An antibody Fv against a CopG family transcriptional regulator

The starting design is an antibody Fv that sits on its target, a CopG family transcriptional regulator from Caulobacteraceae, almost entirely through VH. Its loops gather around a target loop near the C terminus and reach onto the adjoining helices. Every structure and binding outcome described here is computed rather than measured.

Target: MNLSMRLPRWAHKQMKAEARAAGRTAADLYGEAVTHFLQEDAPRFRKFLLTGPSSSPSVTLALPKATVARVRELADECDMVISDIIYTAVLVHLGEVQPQALAKAA

Starting design: VH: EVQLVESGGGLVQPGGSLRLSCAASGFPKPLLNVHWVRQAPGKGLEWVAYILVVIGRTSYADSVKGRFTISADTSKNTAYLQMNSLRAEDTAVYYCARFLTRYVRIGGKRSLKLTPYWGQGTLVTVSS VL: DIQMTQSPSSLSASVGDRVTITCRASQSISDYFAWYQQKPGKAPKLLIYSATRLESGVPSRFSGSRSGTDFTLTISSLQPEDFATYYCQQFYSVSVTFGQGTKVEIK

Here is the predicted structure of the unmutated complex.
Amino acid sequence: MNLSMRLPRWAHKQMKAEARAAGRTAADLYGEAVTHFLQEDAPRFRKFLLTGPSSSPSVTLALPKATVARVRELADECDMVISDIIYTAVLVHLGEVQPQALAKAA
Amino acid sequence: EVQLVESGGGLVQPGGSLRLSCAASGFPKPLLNVHWVRQAPGKGLEWVAYILVVIGRTSYADSVKGRFTISADTSKNTAYLQMNSLRAEDTAVYYCARFLTRYVRIGGKRSLKLTPYWGQGTLVTVSS
Amino acid sequence: DIQMTQSPSSLSASVGDRVTITCRASQSISDYFAWYQQKPGKAPKLLIYSATRLESGVPSRFSGSRSGTDFTLTISSLQPEDFATYYCQQFYSVSVTFGQGTKVEIK
């Protein structure tokens, strides 16, 4: 399933490079990053997501239908933005954001 | 090629102020998280401050809370440590650092792999 | 903040000795724990991440172990280049605190 969103060029380039180095498609790696975040990190935080810069270029991501359904379900349940969920998942995957740093600030 | 470079250290009197800079270069990505860690002469490493730049989330060690302020300018790829009300105990080499964490599989278990980046440090001396 | 209590603060040893350094966390931190080596005038160098995993390029004489909140760095046969100061660090929280350090000196 294709999803268009704003994503910083450096992040998309790094995801593509990592997928290529592992002999995988970028779609597979994005799906893994998002699925892992939903399973391991999102239940613990629920309120605190990152928003990508508005100047970021638009990219089209091919994600598994089940993964998109889970993202939409979380977004609805917790009043979140789909693109913020995906952006945050990518930054956690790339090691730029420690998951514990996403805990709600007082 | 990847570098963190601290600057702004020097000699200052007790009660004075100093601003440190941490310039990041050679990273393929913008500066998103930064720590400051200090080491007094002959002493151990002491974590000082943290910022998650995207949302401005900060945290400080108790020893500097209320006196030090961490900030960043993503357009310059630079983080800052504003140090006010300096004391002799603040005398140290100040490092900026990034502690990147990525999930990995270790024996079938998911864990976090740490990849640290350190600058070379800048000396701050607080002395009469 | 999570306190990391490291011991001993210093030790003297000979080349070939087995050296053990310990660190205790004030709370559970899982395996979000690392060991560093530091030589004078240099930034710390990562030895062990995830409590037990050897960083690339680090000699196999270094090993780490964990039991609950107790963490151990072992050097099986000390070499001349291993005389340095060693630090533990937790990265469970964003306030990534360090132990006080252990200086390993020539006997």

Numbering is sequential along each chain. Binder residues carry VH or VL, and all others belong to the target. Glu96 forms salt bridges with VH Lys29 and VH Arg98, while CDR-H1 covers Trp10. In CDR-H3, VH Arg102 pairs with Glu18, and VH Tyr103 lies against His36, Asp41, Val92 and Pro99. CDR-H2 meets Phe48, Leu50, Val97 and Ala101. Each mutant is compared with its parent, the best design so far.

The first mutant combines VH N33T with VL Y32F and is predicted to bind less strongly than the parent. VH Asn33 hydrogen bonds to the Glu96 backbone, whereas VL Tyr32 only grazes Gln100. The mutant cannot be placed reliably on the target, so its contacts cannot explain the loss. Neither replacement is kept.

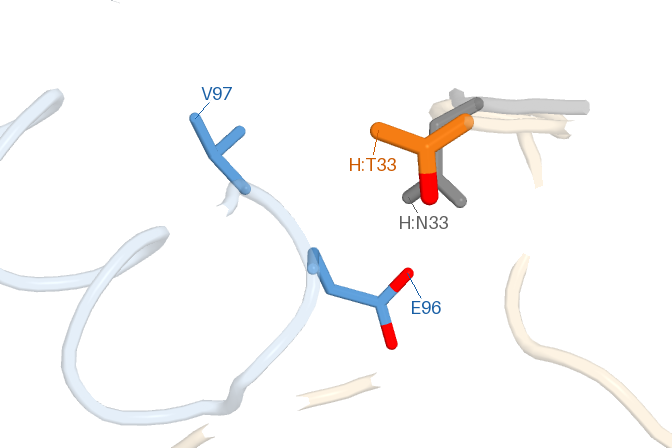
VH N33T is shown near Glu96 and Val97, with the old side chain gray, the new one orange and the target's residues blue. Each close-up shows one of several predicted models, with close polar atoms joined by dashes; the text goes by what most predictions agree on, which may be fewer bonds.

As for VH K29S, the binder ends up with better predicted binding. Serine keeps the lysine's contact with Trp10 and Glu96 but exchanges the Glu96 salt bridge for a hydrogen bond. VH Pro28 gains Gln14 and VH Ile55 gains Leu50, while VH Arg102 leaves Gly95. A short polar side chain may let CDR-H1 settle more comfortably than a long charged one does. This mutant becomes the parent.

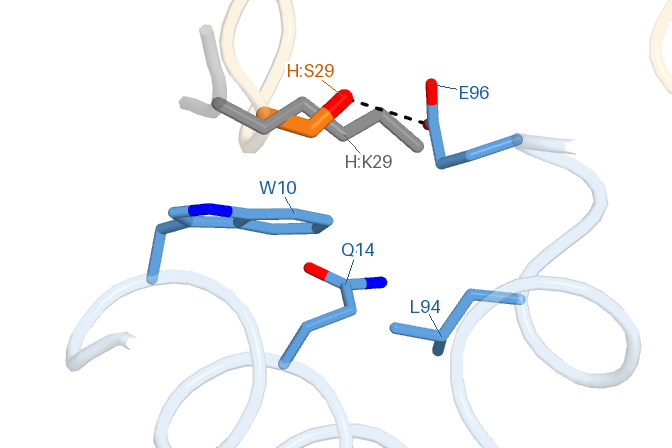
VH K29S is shown with target Trp10, Gln14, Leu94 and Glu96.

Modelled binding is essentially unchanged by VH R57F. Arginine rests on Ala101 and hydrogen bonds to the backbone of Gln100 and Ala101; phenylalanine, which has no side-chain donor, lies against Lys104 and Ala105 instead. VH Ile55 also loses Leu50, and VH Thr101 loses Gln98. The new packing perhaps offsets these losses, and the parent stands.

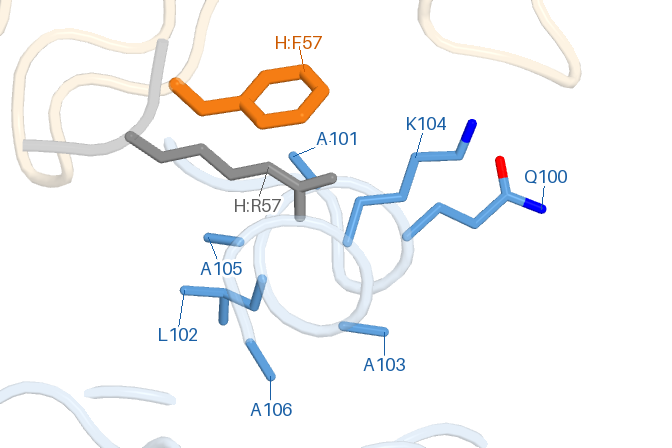
VH R57F is shown beside the target stretch from Gln100 to Ala106.

Judged against the parent, VL Y92G has a predicted hold that is neither firmer nor looser. Tyrosine and glycine both merely brush Gln100, suggesting that the ring contributes little. VH Tyr103 loses Asp41 and VH Ile55 loses Leu50 without evident cost. The replacement is not carried forward.

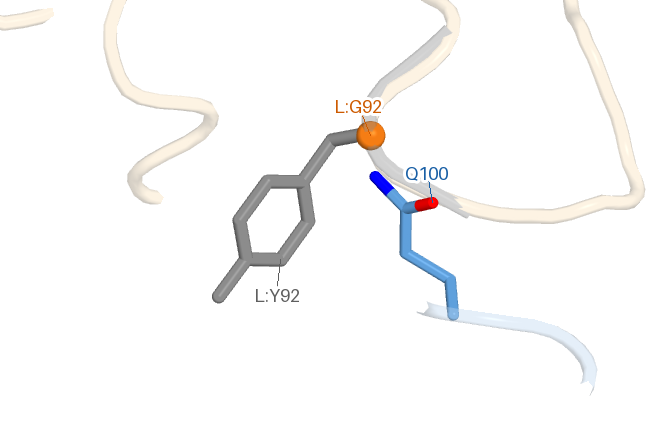
VL Y92G is shown with target Gln100.

With VH R105L and VL Y92F, computed affinity stays about where it was. Neither arginine nor leucine at VH 105 engages the target consistently. VL Phe92 gains a hydrogen bond to Gln100 through its backbone, which needs no ring hydroxyl, while VH Ile55 again leaves Leu50. The parent is retained.

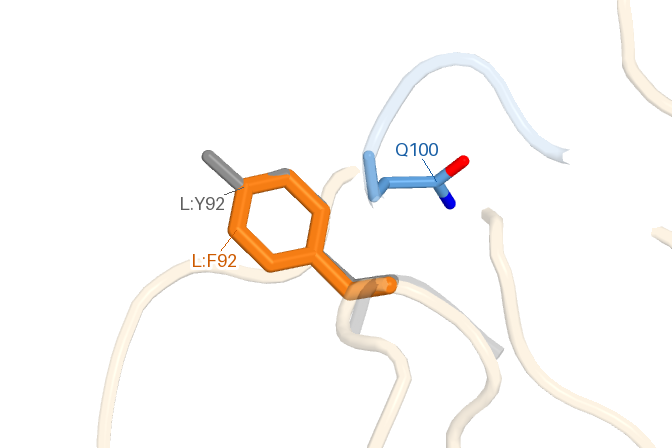
VL Y92F is shown with target Gln100.

Set against the parent, VH S29K with VH R102K is predicted to be far worse. The first replacement undoes the serine at Trp10 and Glu96. The second removes an arginine that pairs with Glu18, rests on Leu94 and hydrogen bonds to its backbone. Lysine keeps the charge but lacks the broad guanidinium group that can serve several partners. That may matter, but no dependable complex emerges and the effects cannot be separated. Both replacements are discarded.

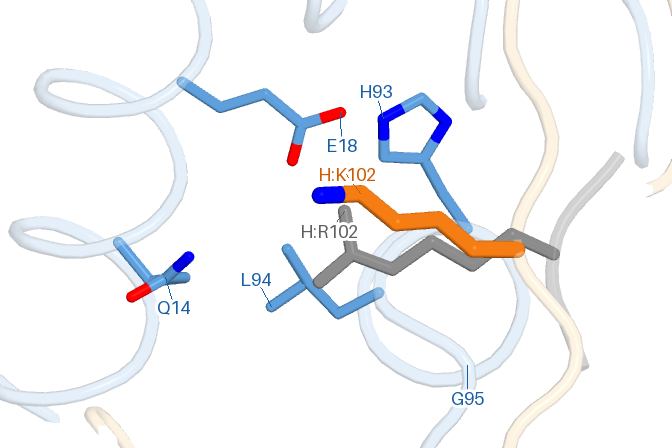
VH R102K is shown with target Glu18, His93, Leu94 and Gly95.

The mutant carrying VH S29E and VL Y92P is expected to bind far less strongly than the parent. Glutamate would put a negative charge beside Glu96, where serine offers a hydrogen bond, and proline could constrain CDR-L3 near Gln100. Either explanation is conjecture, since the mutant's position on the target is uncertain. The parent remains.

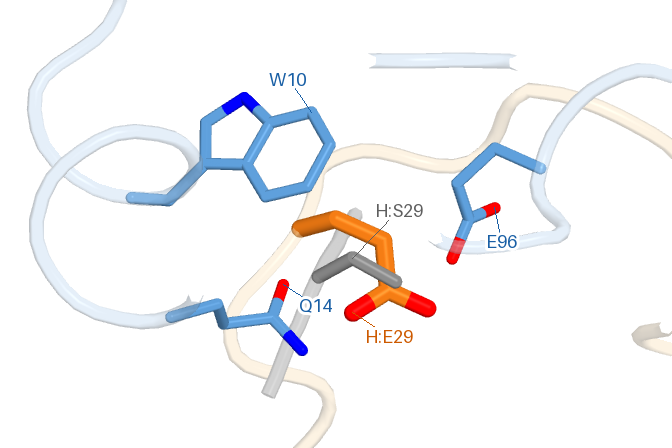
VH S29E is shown with target Trp10, Gln14 and Glu96.

As for VH I55A with VH R110Y, the binder comes out binding better in the model. VH Ala55 touches Phe48, where isoleucine touched Leu50. VH Tyr110 stays on His36 but gives up the arginine's salt bridge to Glu40. VH Arg57 gains Phe48 while losing its Gln100 bond and Ala101 packing, VH Arg102 regains Gly95, and VH Thr101 leaves Gln98. An aromatic ring may suit the histidine, and alanine may make room in CDR-H2, but neither can be credited alone. Both pass into the new parent.

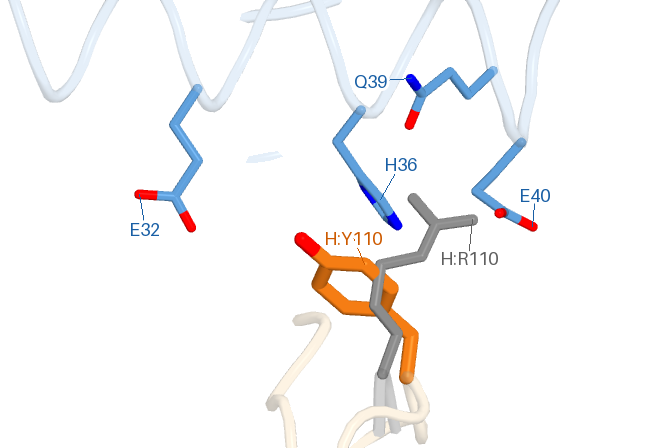
VH R110Y is shown with target Glu32, His36, Gln39 and Glu40.

In predicted binding, VL Y32R is much the same as the parent. Tyrosine now lies against Gln100, whereas arginine finds no lasting partner, and the VL Phe91 backbone loses its bond to Gln98. These contacts appear dispensable, and the tyrosine stays.

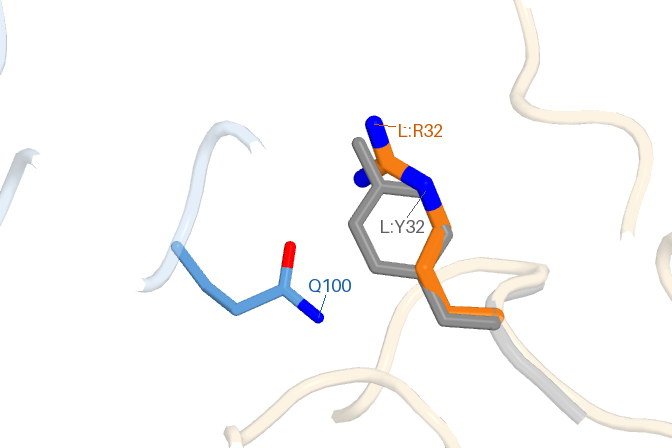
VL Y32R is shown with target Gln100.

Relative to the parent, VH S29K with VH T101I has a looser computed hold. Lysine restores the Glu96 salt bridge in place of the serine's hydrogen bond. Isoleucine contacts Gln98, but the main-chain hydrogen bond between VH Thr101 and Gly95 disappears, as does the packing of VH Leu100 on Gly95. A new bond from VH Tyr110 to Glu32 does not compensate. Because lysine is already the poorer choice at VH 29, the isoleucine's share is unclear. Neither is adopted.

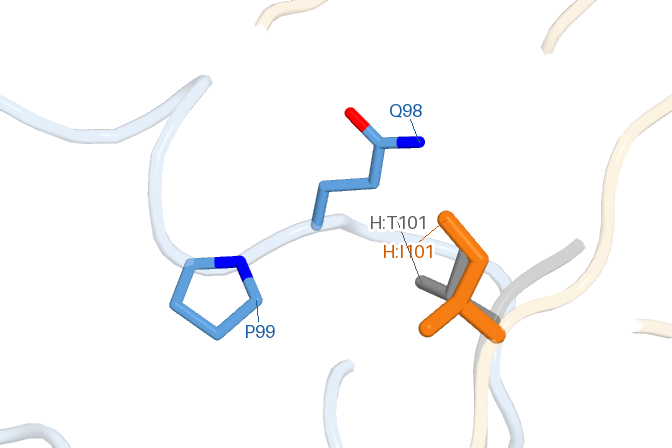
VH T101I is shown with target Gln98 and Pro99.

With VH V54M and VL F91Y, predicted affinity holds roughly level. Methionine, although longer, loses the valine's contact with Leu50, and the backbone hydrogen bond of VL 91 moves from Gln98 to Gln100. The Leu50 contact seems to matter little here, and the parent is kept.

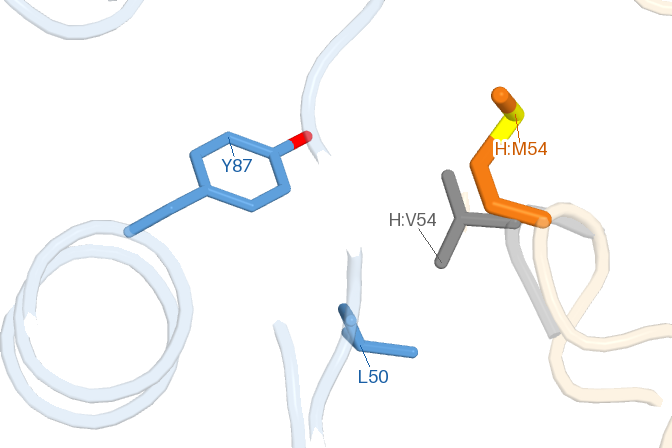
VH V54M is shown with target Leu50 and Tyr87.

For VH R57L, the predicted comparison favors the mutant over the parent. Arginine's contact with Phe48 and its bonds to the Ala101 and Ala103 backbone give way to leucine resting on Ala101. VH Ser59 gains a hydrogen bond to Lys104 and the VL Ser93 backbone gains one to Gln98, while VH Arg102 leaves Gly95. A compact aliphatic group may fit this small nonpolar surface better than arginine or phenylalanine, although the latter was tried in an earlier parent. This mutant becomes the parent.

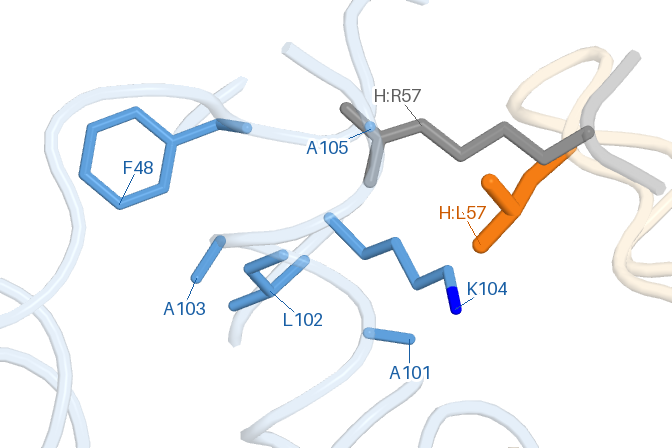
VH R57L is shown with target Phe48 and the stretch from Ala101 to Ala105.

The VL S93T mutant is modelled to bind about as strongly as the parent. The serine's backbone bond to Gln98 fades to a glancing contact with the branched threonine, implying that this bond adds little. Serine is retained.

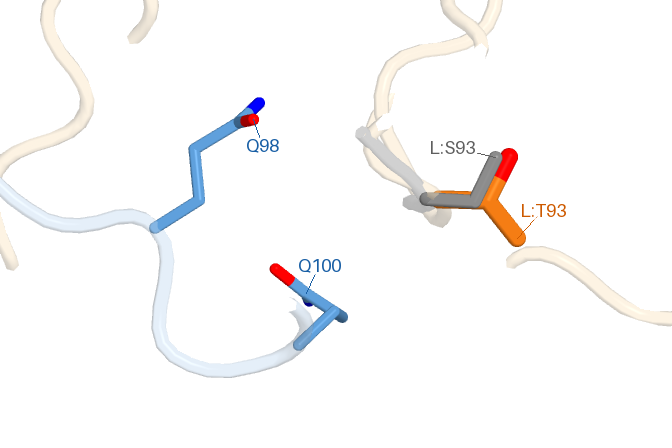
VL S93T is shown with target Gln98 and Gln100.

As for VL F91Y alone, the binder is expected to bind about as well as before. With the added hydroxyl, the residue loses its backbone bond to Gln98 and only skims that glutamine. This edge of the interface again appears tolerant, and the parent stands.

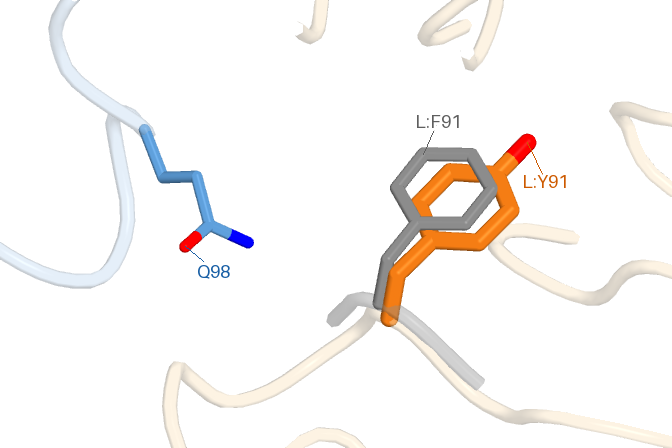
VL F91Y is shown with target Gln98.

Predicted binding is impaired by VL Y92L. Leucine presses against Gln100, where tyrosine only brushed Gln98 and Gln100, and VH Arg102 regains Gly95. However, VH Leu112 loses Pro99 and VL Ser93 loses its Gln98 bond. Since glycine was tolerated here earlier, the missing ring is an unlikely cause; leucine may instead disturb the packing around Pro99. It is dropped.

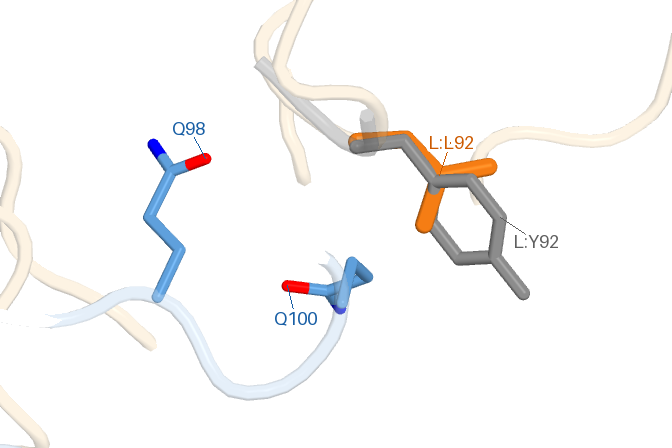
VL Y92L is shown with target Gln98 and Gln100.

Judged against the parent, VH N33Q has much the same modelled hold. Asparagine hydrogen bonds to the side chain and backbone of Glu96, whereas the longer glutamine scarcely meets Gly95 and Glu96. VL Ser93 also loses its bond to Gln98. The contacts do not explain why this costs so little, and asparagine is kept.

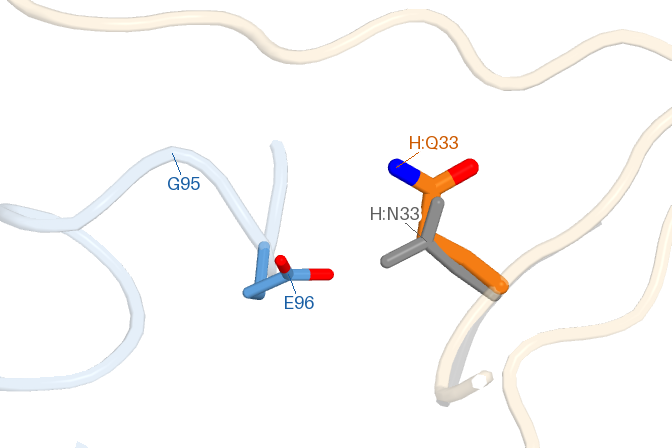
VH N33Q is shown with target Gly95 and Glu96.

The best design overall carries VH K29S, I55A, R57L and R110Y, with VL unchanged. Its interface is predicted with confidence, and its computed binding is far better than that of the starting design.

Final design: VH: EVQLVESGGGLVQPGGSLRLSCAASGFPSPLLNVHWVRQAPGKGLEWVAYILVVAGLTSYADSVKGRFTISADTSKNTAYLQMNSLRAEDTAVYYCARFLTRYVRIGGKYSLKLTPYWGQGTLVTVSS VL: DIQMTQSPSSLSASVGDRVTITCRASQSISDYFAWYQQKPGKAPKLLIYSATRLESGVPSRFSGSRSGTDFTLTISSLQPEDFATYYCQQFYSVSVTFGQGTKVEIK

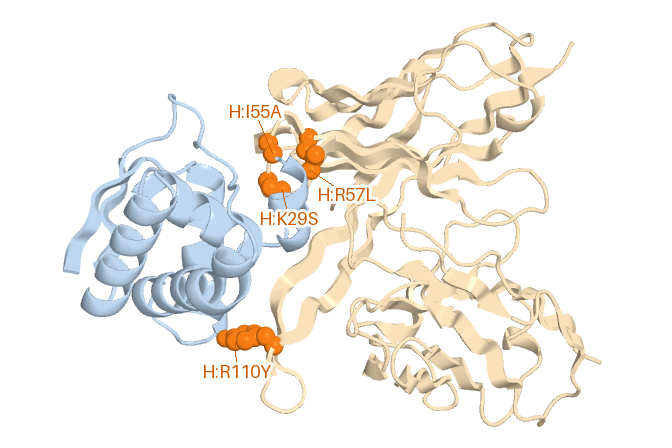
The whole final complex is shown with the target pale blue, the binder pale orange and the side chains that differ from the start as orange spheres.

The predictions favor a binder that surrounds Gly95 and Glu96 with VH and covers Trp10 with VH Pro30 and VH Leu32. Glu96 takes a positive partner in VH Arg98 and a small, neutral hydrogen-bonding side chain at VH 29. CDR-H3 supplies VH Arg102 for Glu18, VH Tyr103 for His36 and Asp41, and VH Leu112 for Pro99, although none of these is tested alone. Leucine is favored at VH 57 against Ala101, as is the combination of a small residue at VH 55 with an aromatic one at VH 110.

The predictions disfavor lysine at VH 29 and leucine at VL 92. They also disfavor, as pairs, VH S29E with VL Y92P, VH N33T with VL Y32F, and VH S29K with either VH R102K or VH T101I. Other VL replacements near Gln98 and Gln100 make little difference. Each predicted improvement removes a long, positively charged side chain, yet not every such removal helps, which suggests that local fit matters more than charge alone.